A minibinder against fungal NAD(P)H-hydrate epimerase

The target is an NAD(P)H-hydrate epimerase, or possibly one domain of it, from a fungus of uncertain classification. Its site spans helices, strands and loops, and mixes hydrophobic side chains with a few charged ones.

Target sequence: MSILNQRDAIKLDIDLMSDKCGFVLEQLMELAGFSVAQAISKVYPKESNSNILLCIGPGNNGGDGLVAARHLSHFGYKPKLMYPKPPKSQVFRNLLQQCSQLDIPIVEILDLEKCLKDTNVVVDALFGFGFKSPVREPFVQILDLLAKTSIPIASSNPSLILTYLISTILYAISVT

Starting binder, 63 residues: MLDDEVFALRKYYYDKDGDIKSRYLVVVAKEDKAVVFLFDENSFEFYEIPKEDVEKAKKEFLQ

Structure prediction before any mutation:
């Protein structure tokens, strides 16, 4: 049936951060965000896709997105951030500071439509899989523009959900 | 994660009630074949195509 569902994935993160395993949230975010950046680099070569817009939500998915932006910059891409509601937590402020040190700009929402015209790929780190309406401002405005665009929107939501969707499906189907 | 090439695309849309929703395209490519998954919160389907047809599937998803 399912090798790893969402509840088991959440439990795994808790176990990894337990005293027995000793992982901290920042380490898990680093692994997830690097995986997103690697996936983007394999599918969208920087030579024709250097202009990446990352849409960053306030939760842990957003943290993964900030890590991905930093790695994409190191890979030679030109990332920009749409980050309308940065949380106050030190973890996210540190991640944002790391992006700032690489001169990764934050796009103002008023400039988002213009920015999209110059964007090759959008990386969506706004919300997790299965988000629910209604969505609050300023995210409504962002999603309206994303719904109208034909620019590819690559999901960074979440490398963990992609992992167990893919693992469960591939294992169950037996690809020939 | 695996030896396969994997990527995911998301498309936002408004449903009949005016609520914003999203659906996903996930492609798993291995050798000369690819499995394409199309899903949202209510539906799930998949099919196999030649790997060279992946770009066509991506274009159809984005339109």
């Amino acid at each position: 049936m399912s090798i790893l569902n969402q509840r088991d994935a959440i439990k795994l993160d808790i176990d990894l951060m337990s005293d027995k395993c000793g992982f901290v949230l920042e380490q898990l975010m680093e692994l997830a965000g690097f995986s997103v950046a690697q996936a983007i680099s394999k599918v969208y070569p920087k030579e024709s896709n250097s202009n990446i817009l990352l849409c960053i939500g306030p939760g842990n998915n957003g943290g993964d997105g900030l890590v991905a932006a930093r790695h994409l910059s190191h890979f030679g891409y030109k990332p920009k951030l749409m980050y309308p509601k940065p949380p106050k937590s030190q973890v996210f402020r540190n991640l944002l500071q790391q992006c700032s040190q690489l001169d990764i700009p934050i796009v103002e929402i008023l400039d988002l439509e213009k920015c999209l015209k110059d964007t090759n790929v959008v990386v969506d780190a706004l919300f997790g899989f299965g988000f629910k309406s209604p969505v609050r401002e300023p995210f409504v405005q962002i999603l309206d523009l994303l719904a109208k665009t034909s620019i590819p929107i690559a999901s960074s939501n979440p490398s963990l959900i992609l992992t167990y969707l893919i693992s469960t499906i591939l294992y169950a189907i037996s690809v020939t | 994660m695996l030896d396969d090439e994997v990527f995911a695309l998301r498309k936002y849309y408004y449903d009949k009630d005016g609520d914003i929703k999203s659906r996903y395209l996930v492609v798993v490519a291995k050798e000369d074949k690819a499995v394409v998954f199309l899903f949202d919160e209510n539906s799930f389907e998949f099919y196999e195509i030649p790997k060279e047809d992946v770009e066509k599937a991506k274009k159809e998803f984005l339109q």

At the start, the binder's first strand pairs with the target's backbone at Ile153 and Ser155, with further contacts from its other strands and its helix. All structures and outcomes here are computed, not measured. Each trial makes one or more swaps in the template, the best binder so far.

Trial 1. The swap p.Phe37Glu replaces a residue in the binder's third strand that has no steady contact with the target. Introduced into this binder, it is a predicted improvement for binding and is kept. Glu37 only grazes target Ile3, but the binder shifts and its Leu2 gains a backbone hydrogen bond to target Lys42. The benefit may come from this repositioning.

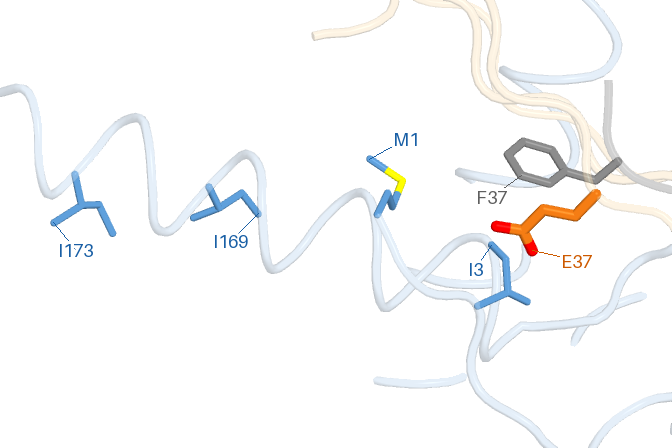
The swap p.Phe37Glu, with the old side chain gray, the new one orange, and target Met1, Ile3, Ile169 and Ile173 blue. Each close-up shows one of several predicted models, with close polar atoms joined by dashes; the text counts only contacts that most of the models share.

Trial 2. In the first strand, p.Leu9Phe enlarges a side chain resting on target Ala154. Relative to the template, predicted binding deteriorates, so Leu9 stays. The ring lies against target Tyr44 instead, and although nearby binder residues gain contacts, the hydrogen bond from binder Leu2 is lost. Leucine probably fits better beside the paired strands than a rigid ring does.

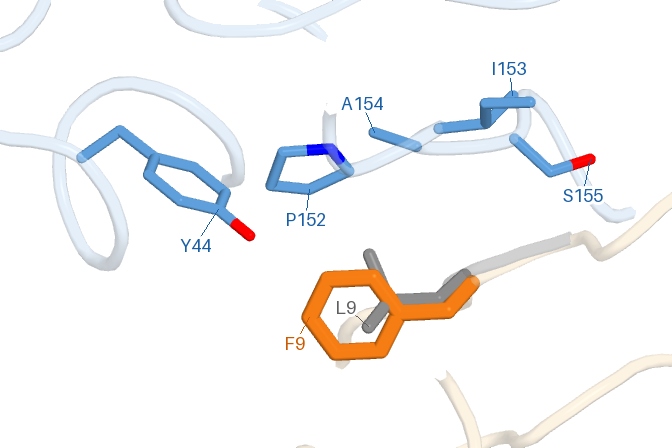
The swap p.Leu9Phe beside target Tyr44, Ile153 and Ala154.

Trial 3. Also in the first strand, p.Phe7Ile replaces a ring that touches target Val43. The variant is predicted to be a stronger binder than the template and takes its place. Ile7 meets both Ala39 and Val43 of the target, suggesting that a compact, branched side chain sits more snugly against this helix.

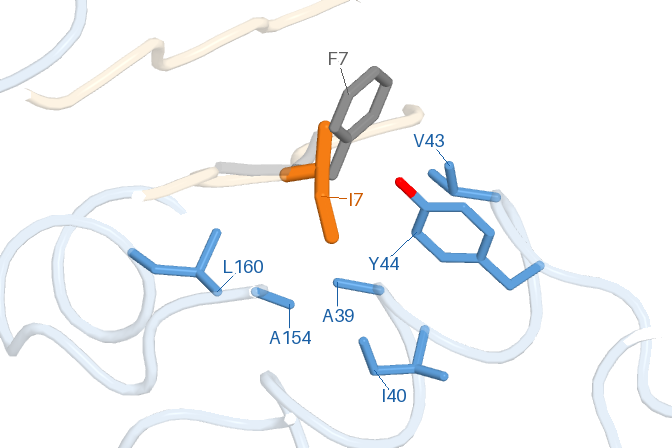
The swap p.Phe7Ile with target Ala39, Ile40, Val43 and Tyr44.

Trial 4. At the binder's N-terminus, p.Met1Gln changes a residue that brushes target Gln38, Lys42 and Tyr164. The swap is a computed improvement for binding and is carried forward. Gln1 only skims target Tyr164, while binder Val6 and Ala8 settle against target Ile161 and Leu160, respectively. Any benefit from packing therefore seems indirect.

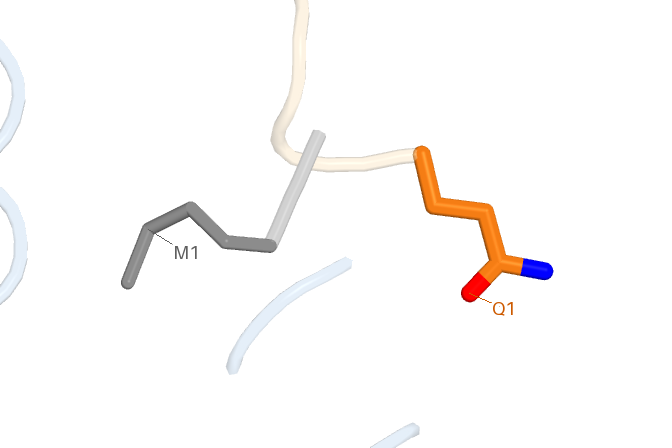
The swap p.Met1Gln, with the old binder laid onto the new pose and no target residue near enough to draw.

Trial 5. In the binder's helix, p.Leu62Phe alters a side chain lying against target Pro152. Relative to the template, predicted binding is essentially unchanged, and the swap is not adopted. Phe62 rests on the same proline. Elsewhere, the binder gains contacts with target Met1 and Ile3, while its Lys11 loses a hydrogen bond to the backbone of target Thr149. Either hydrophobic side chain appears adequate for covering the proline.

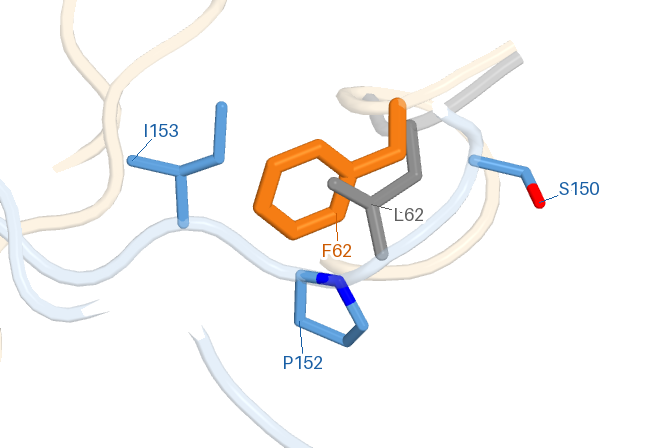
The swap p.Leu62Phe near target Ser150, Pro152 and Ile153.

Trial 6. The swap p.Glu37Thr shortens a side chain that, in the current template, hydrogen-bonds to the backbone of target Ser2. The variant is predicted to be a weaker binder, so Glu37 remains. Thr37 touches and hydrogen-bonds to target Tyr164, which binder Val28 now also meets, while binder Val6 leaves target Ile161. Glutamate's reach toward the target's N-terminus may be worth more than these new contacts.

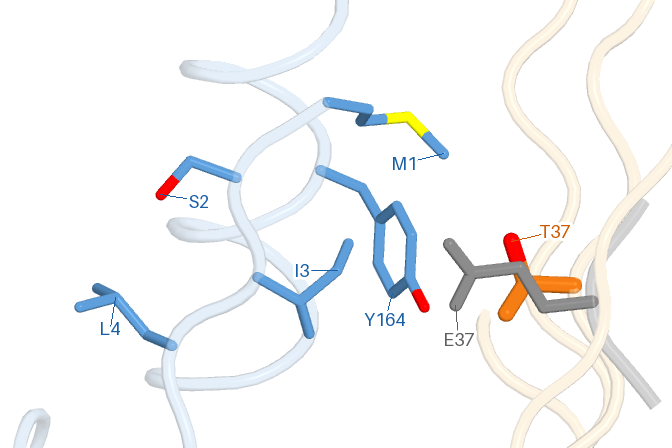
The swap p.Glu37Thr with target Ser2, Ile3 and Tyr164.

Trial 7. The pair p.Val6Leu/p.Lys11Asn changes the first strand, where Val6 sits against target Ile161 and Tyr164 and Lys11 hydrogen-bonds to the backbone of target Thr149. Together the swaps are a setback for predicted binding, and both are dropped. Leu6 keeps only the Tyr164 contact, and Asn11 has no lasting partner. Binder Ile7 also trades target Tyr44 for Ala39. The lost contacts could explain the result, but neither swap can be singled out.

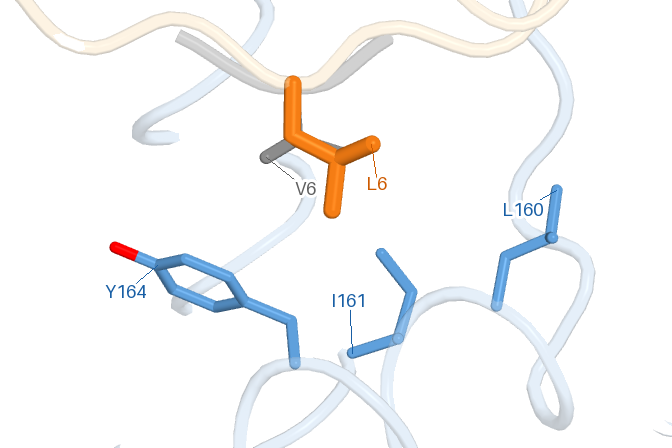
The swap p.Val6Leu beside target Leu160, Ile161 and Tyr164.

Trial 8. The swap p.Tyr12Arg replaces a first-strand tyrosine that hydrogen-bonds to target Asp124 and nestles among that residue, Phe131, Leu143, Leu146, Ala147 and Ile153. Relative to the template, predicted binding deteriorates sharply, and Tyr12 is retained. The variant cannot be placed reliably, so its contacts are unknown. Arginine could in principle pair with the aspartate, but this largely hydrophobic pocket probably accommodates a ring with a hydroxyl much better than a flexible, charged chain.

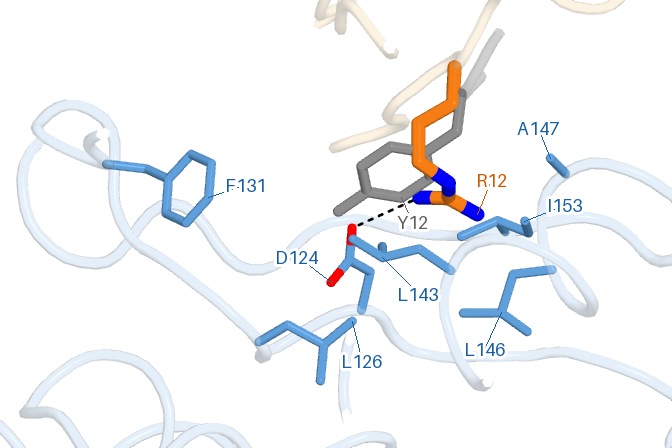
The swap p.Tyr12Arg among target Asp124, Phe131, Leu143, Leu146 and Ile153.

Trial 9. The pair p.Glu5Phe/p.Leu62Phe changes a first-strand residue touching target Val43 and the helix residue on target Pro152. The variant is expected to be a stronger binder and becomes the template. Phe5 covers target Lys42 and Val43, and Phe62 covers target Pro152 and Ile153. Binder Asp4 takes over from Leu2 in bonding to target Lys42, and binder Ile7 and Lys58 gain contacts while Val6 and Lys11 lose some. Since p.Leu62Phe alone is neutral on the same template, the gain probably needs Phe5, alone or together with Phe62. Its ring may suit the valine and the lysine's hydrocarbon stem.

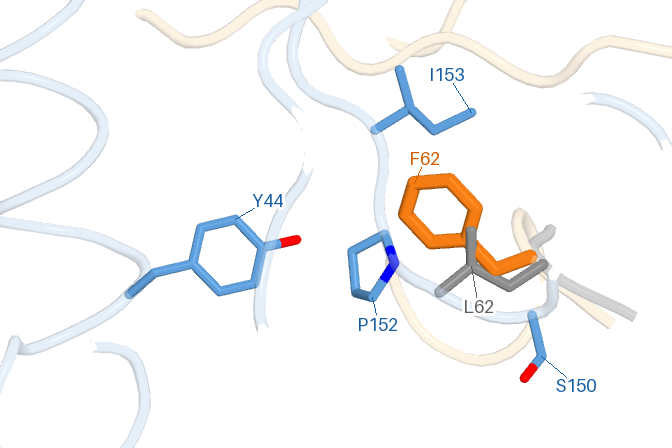
The swap p.Leu62Phe with target Tyr44, Ser150, Pro152 and Ile153.

Trial 10. In the third strand, p.Leu38Glu puts a charge at a position with no regular target partner. Introduced into this binder, it is a neutral change for predicted binding and is set aside. Glu38 does not engage the target either, which likely explains the indifference.

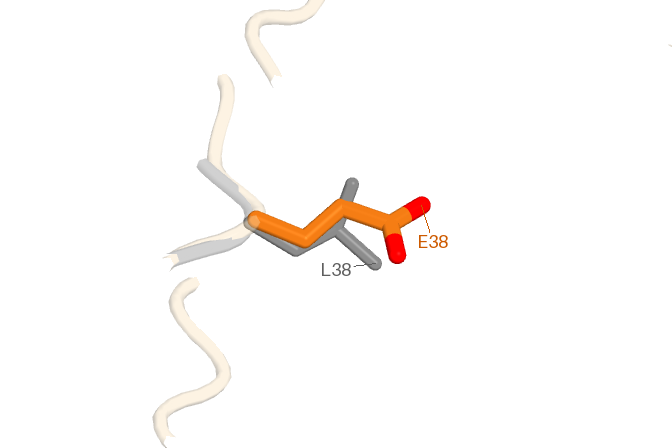
The swap p.Leu38Glu, with no target residue close enough to show.

Trial 11. In the second strand, p.Ile20Leu reshapes a side chain leaning on target Phe131 and Leu143. Modelled binding stays about the same, and the template keeps Ile20. Leucine touches the same residues, so this hydrophobic patch seems to accept either branching pattern.

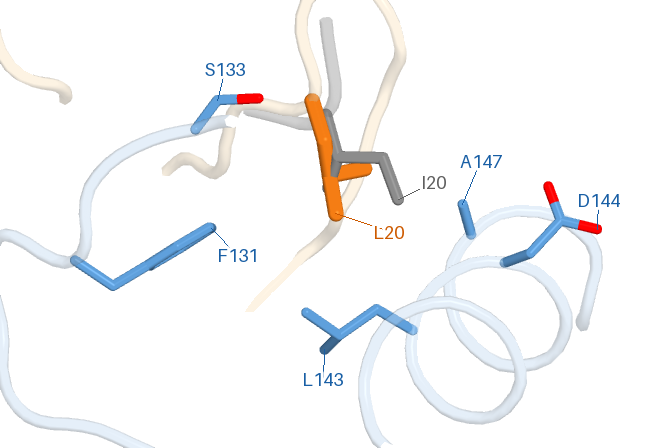
The swap p.Ile20Leu near target Phe131, Ser133 and Leu143.

Trial 12. The swap p.Val6Thr introduces a hydroxyl at a first-strand position that now only brushes target Ala39. The variant is about level with the template in predicted binding and is not kept. Thr6 lightly touches target Ala39 and Ile161. With so little contact, a polar residue of similar shape plausibly costs little.

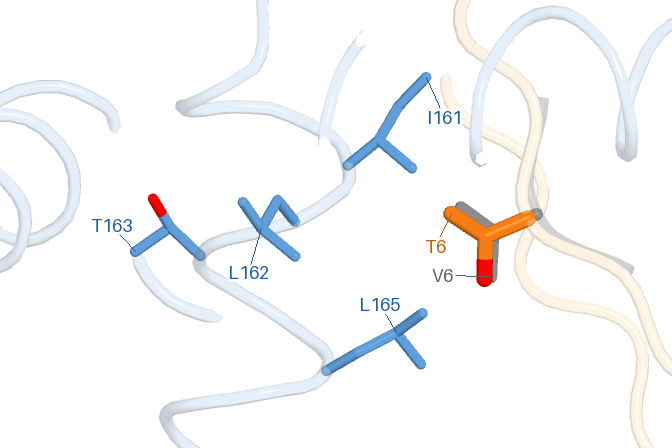
The swap p.Val6Thr with target Ile161, Leu162, Thr163 and Leu165.

Trial 13. The swap p.Arg10Lys alters a well-connected first-strand residue. Arg10 forms a salt bridge with target Asp124, hydrogen-bonds to the backbone of target Phe127 and Gly128, rests on target Phe131, and pairs through its own backbone with target Ile153. The swap is neutral for computed binding, and Arg10 stays. Lys10 lies against Asp124 and preserves the salt bridge and backbone pairing, but gives up the loop contacts, while binder Tyr12 and Tyr14 lose some packing. The charge and strand pairing may matter more than the bonds to the loop.

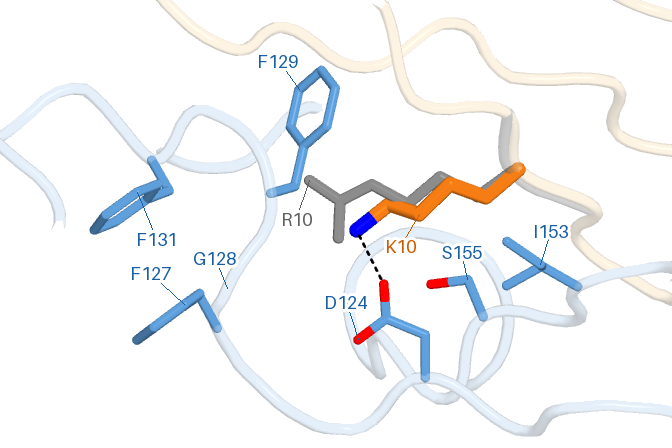
The swap p.Arg10Lys beside target Asp124, Phe127, Gly128 and Phe131.

Trial 14. The pair p.Arg10Tyr/p.Glu55Gln replaces that same partner of target Asp124, along with a helix glutamate that grazes target Val43. Relative to the template, predicted binding deteriorates greatly, and neither swap is kept. No dependable pose emerges. Losing the salt bridge is the likeliest cause, given that lysine is tolerated and Glu55 is peripheral, although the swaps are not tested separately.

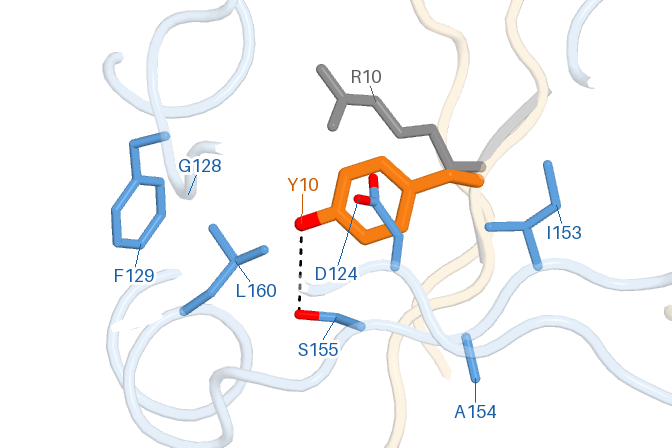
The swap p.Arg10Tyr with target Asp124, Gly128, Phe129 and Ile153.

Trial 15. In the second strand, p.Val28Tyr enlarges a residue that currently lacks a stable target contact. The variant is predicted to bind much like the template, which keeps Val28. Tyr28 merely skims target Ile3, Leu160 and Thr163, apparently too lightly for the extra bulk to count.

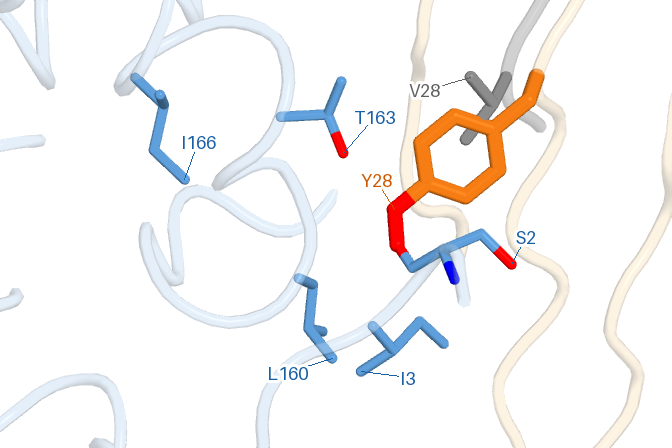
The swap p.Val28Tyr near target Ile3, Leu160 and Thr163.

Trial 16. The swap p.Ile7Ala trims the first-strand side chain seated against target Ala39, Val43 and Tyr44. Introduced into this binder, it is a major setback for predicted binding, so Ile7 remains. The variant's placement is too uncertain to assign contacts. A methyl group is probably too small to fill this hydrophobic patch, where isoleucine also outperforms the bulkier phenylalanine.

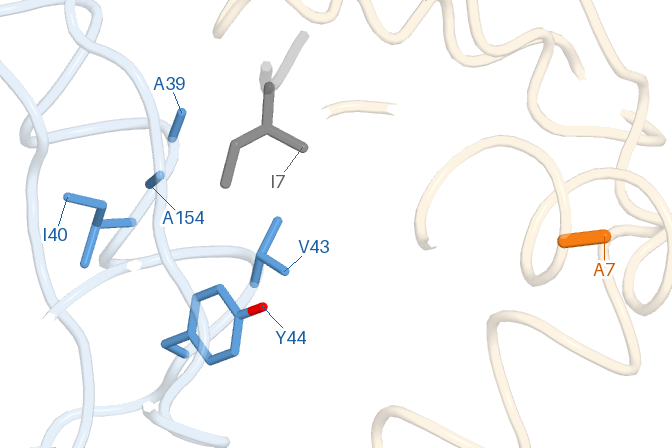
The p.Ile7Ala variant laid onto the earlier design's pose, with target Ala39, Val43 and Tyr44.

The best design overall comes from trial 9 and carries p.Met1Gln/p.Glu5Phe/p.Phe7Ile/p.Phe37Glu/p.Leu62Phe. It is predicted to bind far better than the starting binder, and its interface is modelled with confidence.

Final sequence: QLDDFVIALRKYYYDKDGDIKSRYLVVVAKEDKAVVELFDENSFEFYEIPKEDVEKAKKEFFQ

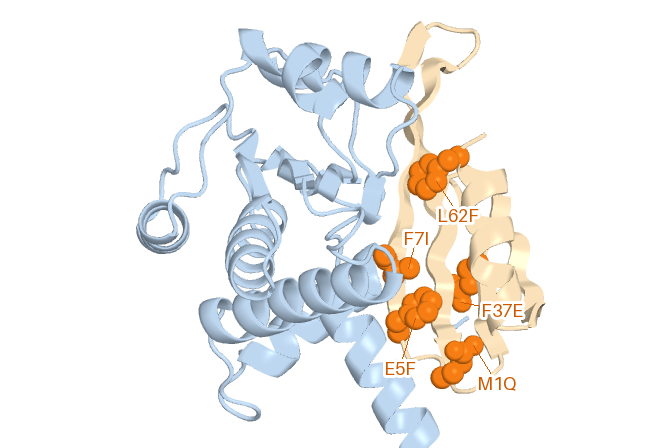
The whole final complex, with the target pale blue, the binder pale orange, and side chains that differ from the start as orange spheres.

The predictions favor a binder whose first strand pairs, through positions 8 and 10, with target Ser155 and Ile153. Along that strand they favor a branched hydrophobic residue at 7 for target Ala39, Val43 and Tyr44, leucine at 9 against target Ala154, arginine or lysine at 10 for target Asp124, and tyrosine at 12 in the neighboring hydrophobic pocket.

Around this core, they favor phenylalanine at 5, tested only alongside Phe62, glutamate at 37 near the target's N-terminus, and glutamine over methionine at 1. Isoleucine or leucine serves at 20, and the single swaps at 6, 28 and 38 make little difference. The changes to avoid are alanine or a return to phenylalanine at 7, phenylalanine at 9, arginine at 12, threonine at 37, the pair p.Val6Leu/p.Lys11Asn and, probably, loss of the positive charge at 10.